Engineer: The target is a putative transcriptional regulator from Actinomycetes: MRSFGELEARVMTSLWEADRPATVHEVVADLGERKAVAYTTVITVLERLRNKGWVSRSREGRSYRYATTATEHEYSAHLMSQVLEEAPDRSAALLSFAGQLEASELRALLDALGVESEGDGGSRE

The starting nanobody is: QLQLVESGGGLVQAGGSMRLSCAASRNIFIYAMGWHRQAPGKQRELVAKIAFTYIDYADSVKGRFTISRDNTKNTVYLQMNSLKVEDTAVYYCAAVDLTDGTEYWGQGTQVTVSS

Predicted structure:
Amino acid sequence: MRSFGELEARVMTSLWEADRPATVHEVVADLGERKAVAYTTVITVLERLRNKGWVSRSREGRSYRYATTATEHEYSAHLMSQVLEEAPDRSAALLSFAGQLEASELRALLDALGVESEGDGGSRE
Amino acid sequence: QLQLVESGGGLVQAGGSMRLSCAASRNIFIYAMGWHRQAPGKQRELVAKIAFTYIDYADSVKGRFTISRDNTKNTVYLQMNSLKVEDTAVYYCAAVDLTDGTEYWGQGTQVTVSS
Repeated sequence: MRSFGELEARVMTSLWEADRPATVHEVVADLGERKAVAYTTVITVLERLRNKGWVSRSREGRSYRYATTATEHEYSAHLMSQVLEEAPDRSAALLSFAGQLEASELRALLDALGVESEGDGGSRE
Repeated sequence: QLQLVESGGGLVQAGGSMRLSCAASRNIFIYAMGWHRQAPGKQRELVAKIAFTYIDYADSVKGRFTISRDNTKNTVYLQMNSLKVEDTAVYYCAAVDLTDGTEYWGQGTQVTVSS
């Protein structure tokens, strides 16, 4: 299971925070606010992310603009899916994970799925 | 090792419709999925791709073809409408591992559009 490398993560964060698809120059400028990164390095990282399927590229005049194919929460869901794919017992892993959720988180999940929550350990209707 | 198996191809008349399926041996959510095609004497070309909610099509099929997926069945579909003789090709399902970029390919299914 692999999360983004450090520079890949910085580039993805820059793209997720952008108001619109970004040029290489715009990504370089954004990253440079904290620590400068070479233009050629950013191109290499953007193209690697694109080849993996995390980034799309569109032409604007003589330059390209880059955008993510996924939201940040979809990336999180991808990481969770990798863990589950590798788990020896998917159901046991899910139950163990759900047991660690805060009650409010579990309630929110059940509500989103349309499942009625059990309010107590007794009978209910 | 991801395995991809295409089905649903065959002979169809111009103007007709056909749906291709690509069954995957593992969870397809962790892959960027796509359809490619290769016509006789031509190079293989991208037809459609899907990653999360992002979908893109080749210009030649926009408005006629629709890619979709069912994660519960680990299956990707290509709905092809208003078929033209030019759509005749072997259609391949492809997957790219979102983690490391490894590519996986199906064996292909023949689509023949007759006039």

Analyst: Every structure and effect described here comes from computational prediction, and none from measurement.

Engineer: Numbering each chain sequentially, what does Ala51Val do in the nanobody's CDR2?

Analyst: It is predicted to impair binding. Ala51 only grazes the target's Gly53 and Thr69, and the mutant cannot be placed confidently, so contacts don't explain the loss.

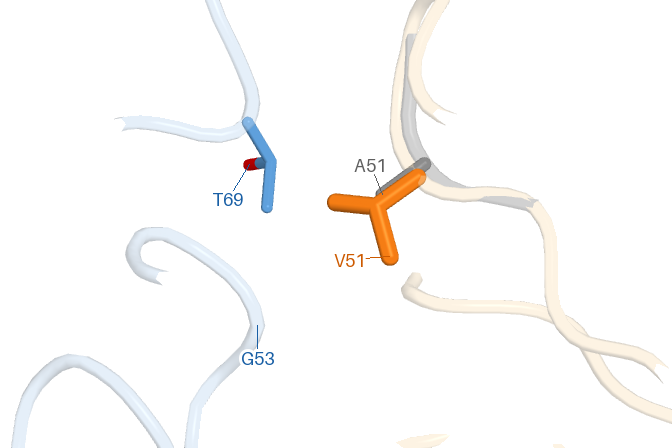
Ala51Val overlaid on the starting pose, with the old side chain gray, the new one orange, and target Gly53 and Thr69 blue. Throughout, dashed lines are the polar contacts of just the one model drawn; the discussion ignores those that don't recur across predictions.

Engineer: And Ile30Leu, in CDR1?

Analyst: This too is predicted to impair binding. Ile30 rests against His78, Ser81 and Gln82 on a target helix. Leucine branches differently, but without a reliable pose its fit here is unclear. The starting design remains our template.

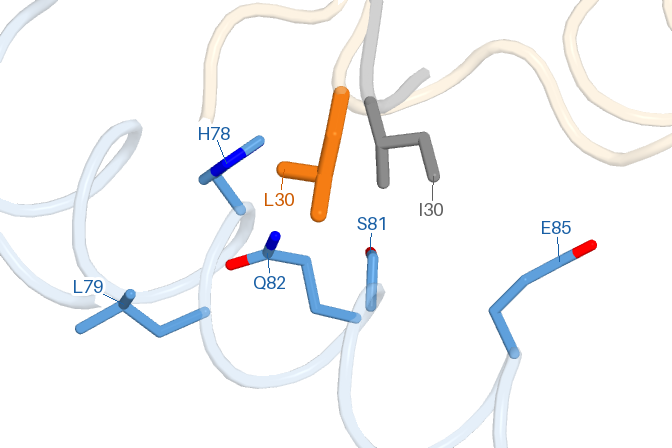
Ile30Leu overlaid on the starting pose beside target His78, Ser81 and Gln82.

Engineer: What about Phe52Tyr in CDR2, with Val96Ile and Gly101Arg in CDR3?

Analyst: Together they are predicted to impair binding. Phe52 packs against target Trp54, Ala70, Glu74 and His78, while Val96 and, faintly, Gly101 touch target Lys52. All three mutations add bulk, so crowding is possible, but the mutant's pose is uncertain.

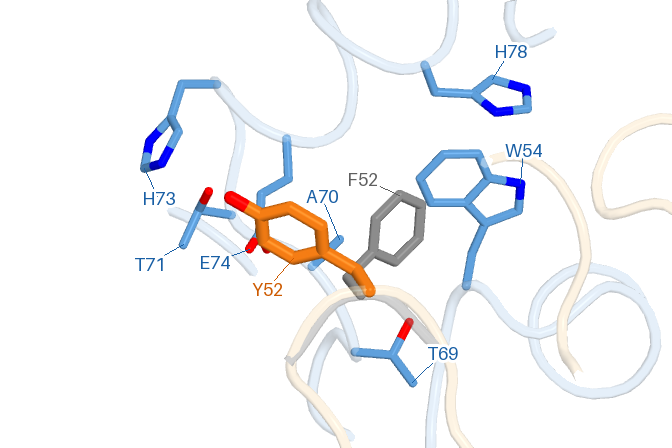
Phe52Tyr overlaid on the starting pose among target Trp54, Ala70, Glu74 and His78.

Engineer: How does Phe29Tyr in CDR1 fare with Leu98Gly and Thr99Ser in CDR3?

Analyst: This mutant is predicted to improve binding and becomes the template. Phe29 touches target Ala77, His78 and Ser81, whereas Tyr29 keeps only Ala77. Gly98 gives up leucine's packing against target Gly53, Trp54 and His78, and Ser99 loses threonine's contact with target Arg2 and hydrogen bond to Gln82. Their backbone hydrogen bonds to target Trp54 and Lys52 survive. These thinner contacts don't account for the gain.

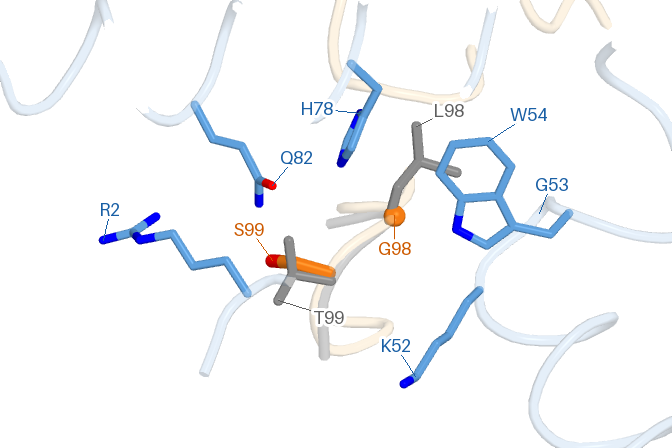
Thr99Ser and Leu98Gly near target Lys52, Trp54, His78 and Gln82.

Engineer: From there, what about Phe52Leu and Tyr54Gly in CDR2, plus Asp97Asn in CDR3?

Analyst: They are predicted to impair binding severely, and no dependable pose emerges. The binder loses both the Phe52 ring and the Tyr54 ring, which lies against target Ser56 and Thr69. That plausibly matters more than changing Asp97, which only brushes target Lys52, though the effects aren't separated.

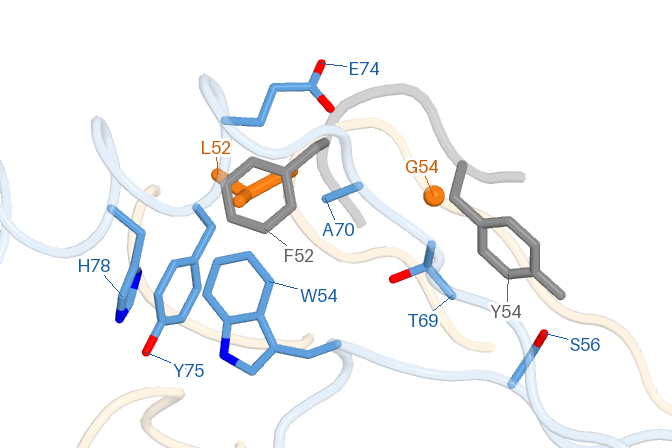
Phe52Leu and Tyr54Gly with target Trp54, Ser56, Thr69 and His78.

Engineer: And Arg26Tyr and Ala32Thr in CDR1, with Val96Asn?

Analyst: Predicted binding is greatly impaired. Tyrosine cannot replace Arg26's salt bridge to target Glu85, asparagine puts a polar group where valine meets target Lys52, and threonine adds bulk where Ala32 skims target Gly53. Any of these could contribute, as the mutant has no trustworthy placement.

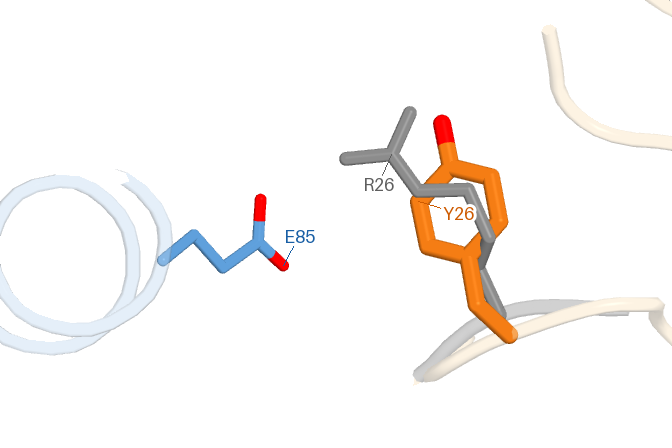
Arg26Tyr overlaid on the template's pose beside target Glu85.

Engineer: What happens with Asn27Ser and Tyr29Met in CDR1, plus Phe52Gln?

Analyst: The combination is predicted to impair binding. Ser27 loses a marginal contact with target Glu85, and Met29 loses the packing against target Ala77. Gln52 still reaches target Ala70 and Glu74, but no longer Trp54 or His78, suggesting that those rings prefer an aromatic partner.

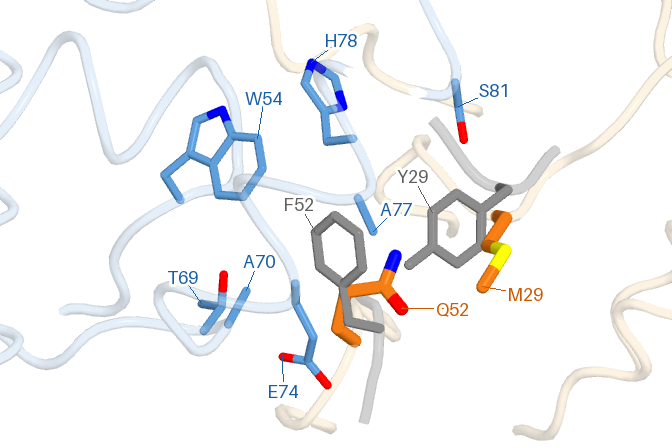
Phe52Gln and Tyr29Met with target Trp54, Ala70, Glu74, Ala77 and His78.

Engineer: Suppose Ala51Val comes with Gly98Leu and Ser99Asp.

Analyst: That is predicted to improve binding, and all three enter the template. Val51 packs against target Thr69, which alanine hardly reaches. Leu98 regains target Gly53, Trp54 and His78. Asp99 keeps the backbone bond to target Lys52, touches Arg2 and hydrogen-bonds to His78 and Gln82, partners that suit a carboxylate. Since Ala51Val alone is unfavorable in the starting design, the CDR3 mutations may drive the gain, but neither is isolated.

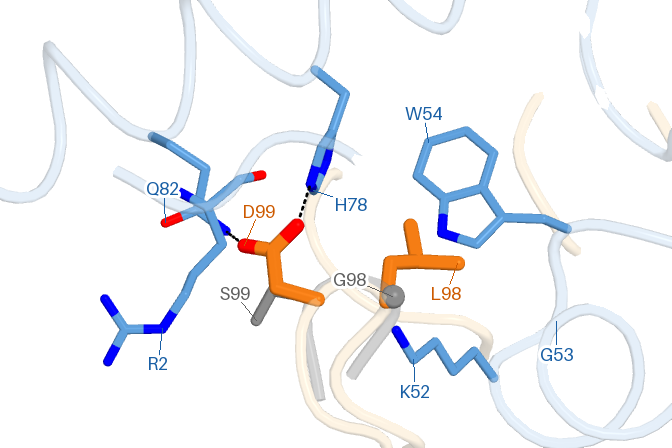
Ser99Asp and Gly98Leu with target Arg2, Lys52, Trp54, His78 and Gln82.

Engineer: How about Ile30Met, Phe52Arg and Tyr54Ile?

Analyst: These are predicted to impair binding sharply. In this template, Ile30 lies against target His78, Ser81 and Glu85. The mutant makes that side chain more flexible and removes both CDR2 rings, swapping one for a charge. Lost packing is a reasonable guess, although the pose is unresolved.

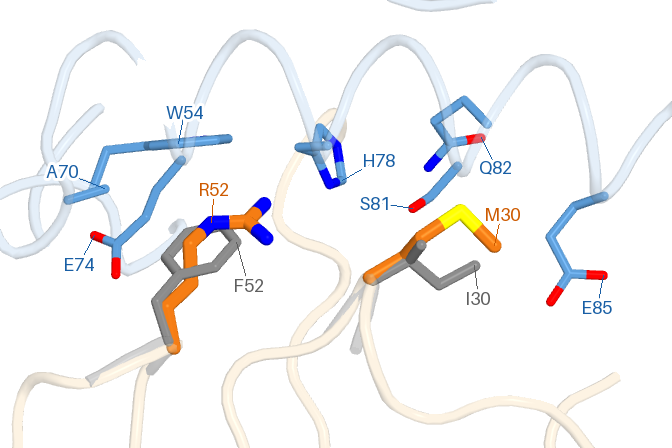
Phe52Arg and Ile30Met overlaid on the template's pose near target Trp54, Glu74, His78 and Ser81.

Engineer: And Ile30Thr, Leu98Phe and Asp99Gly?

Analyst: The prediction is impaired binding. The smaller Thr30 retains target His78 but loses Ser81 and Glu85. Gly99 keeps only the backbone bond to target Lys52. Phe98 has the same partners as leucine, so the other two mutations look the likelier causes.

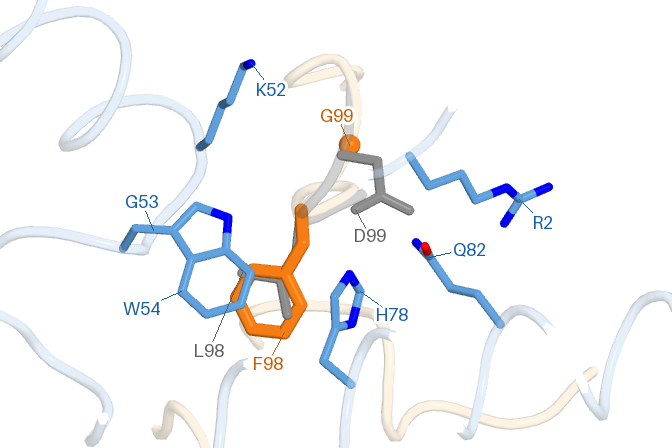
Leu98Phe and Asp99Gly beside target Lys52, Trp54, His78 and Gln82.

Engineer: What does Thr53Asn do in CDR2?

Analyst: It is predicted to leave binding about the same, so the template keeps threonine. Both residues hydrogen-bond to target Glu74, which may explain the tolerance.

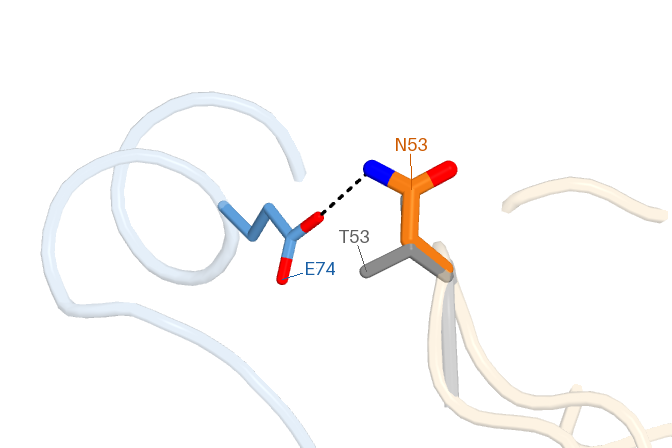
Thr53Asn beside target Glu74.

Engineer: What about Thr53Ser, Tyr54Asn and Val96Thr?

Analyst: This set is predicted to impair binding. Ser53 preserves the bond to target Glu74, and Thr96 still meets target Lys52. Asn54 keeps target Thr69 but loses Ser56, pointing tentatively to the missing tyrosine ring.

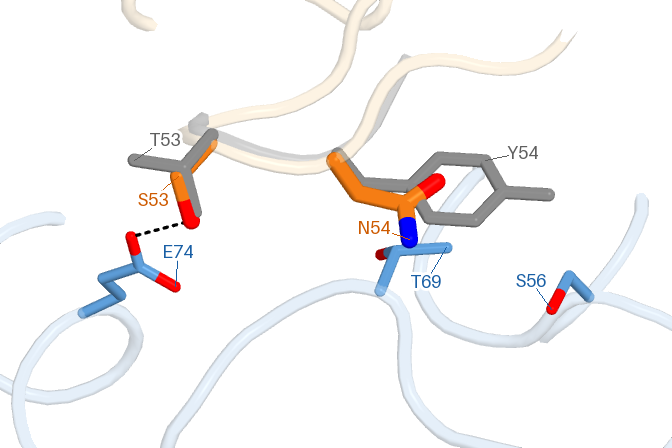
Tyr54Asn and Thr53Ser with target Ser56, Thr69 and Glu74.

Engineer: And Ile30Leu with Tyr54Ala and Val96Leu?

Analyst: Binding is predicted to be heavily impaired, with no convincing pose. Alanine is probably too short to cover target Ser56 and Thr69 as tyrosine does. The leucines also reshape side chains facing the target's His78 helix and Lys52, so the cause remains open.

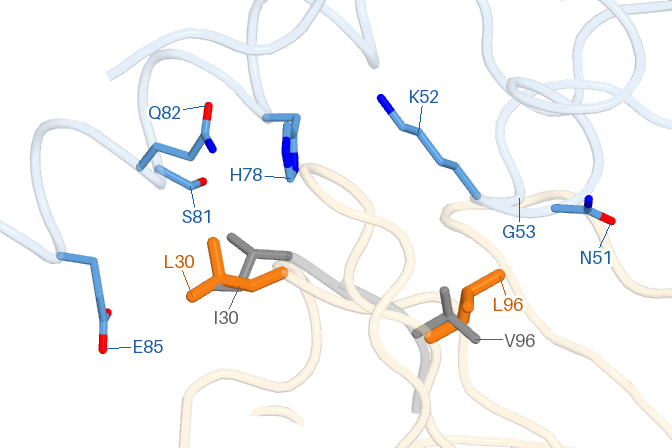
Ile30Leu and Val96Leu with target Lys52, His78, Ser81 and Glu85.

Engineer: How do Ile30Pro, Tyr54Arg and the CDR3 mutation Asp100Glu fare?

Analyst: They are predicted to impair binding markedly. Pro30 loses isoleucine's packing along the target helix, barely reaching His78, though the binder's Tyr29 now settles against that histidine. Arg54 touches target Thr69 and hydrogen-bonds to Ser56, while Glu100, like aspartate, only grazes target Lys52. The new contacts apparently cannot offset what is lost.

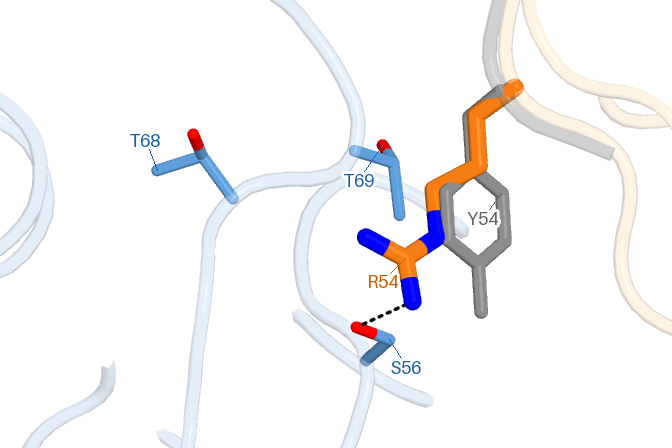
Tyr54Arg near target Ser56, Thr68 and Thr69.

Engineer: What about Tyr54Asp alone?

Analyst: That single mutation is predicted to impair binding greatly. Aspartate keeps the contact with target Thr69 but loses Ser56. This isolates the binder's position 54, and suggests that a short, charged side chain is a poor substitute for a broad ring on this patch.

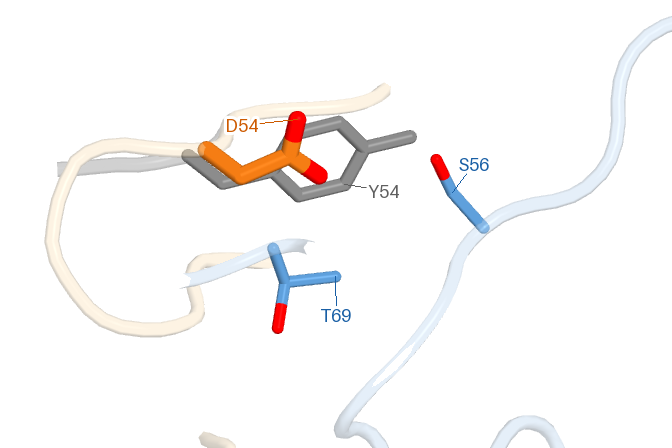
Tyr54Asp beside target Ser56 and Thr69.

Engineer: And Ile30Leu alone, on the current template?

Analyst: Here it is predicted to improve binding, and it is kept. Leucine retains target Ser81 and Glu85 while trading His78 for Gln82. The same mutation is unfavorable in the starting design, so its value depends on the differences at binder positions 29, 51 and 99, which perhaps alter how CDR1 meets the helix.

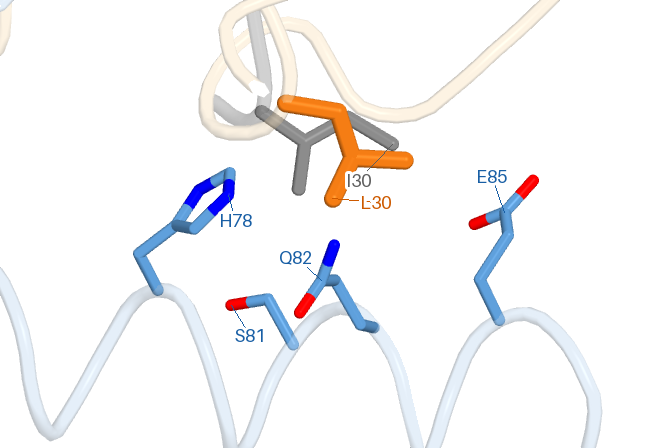
Ile30Leu with target His78, Ser81, Gln82 and Glu85.

Engineer: Which design is best overall?

Analyst: The one carrying Phe29Tyr, Ile30Leu, Ala51Val and Thr99Asp relative to the start: QLQLVESGGGLVQAGGSMRLSCAASRNIYLYAMGWHRQAPGKQRELVAKIVFTYIDYADSVKGRFTISRDNTKNTVYLQMNSLKVEDTAVYYCAAVDLDDGTEYWGQGTQVTVSS

It is predicted to bind far better than the starting nanobody, with moderate confidence in the modelled interface.

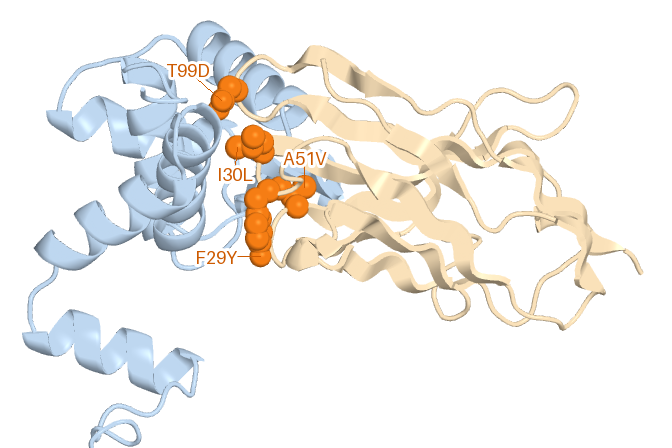
The final complex, with the target pale blue, the binder pale orange and side chains that differ from the start as orange spheres.

Engineer: What does this target want from a binder?

Analyst: The predictions favor two aromatic side chains in CDR2: Phe52 against target Trp54, Ala70, Glu74 and His78, and Tyr54 across target Ser56 and Thr69. Only the tyrosine has support from a single mutation. Between them, threonine or asparagine can hydrogen-bond to target Glu74.

In CDR3, they favor backbone bonds to target Lys52 and Trp54, with Val96 and Leu98 supplying nonpolar packing and Asp99 bonding to target His78 and Gln82. In CDR1, the best design pairs Arg26 with target Glu85 and lays a branched, nonpolar residue 30 along the helix, where the choice of leucine or isoleucine depends on the surrounding sequence.

They argue most directly against aspartate at binder position 54. Mutants that replace Arg26, Phe52 or Val96, or put proline, threonine or methionine at position 30, also fare worse, though always alongside other mutations.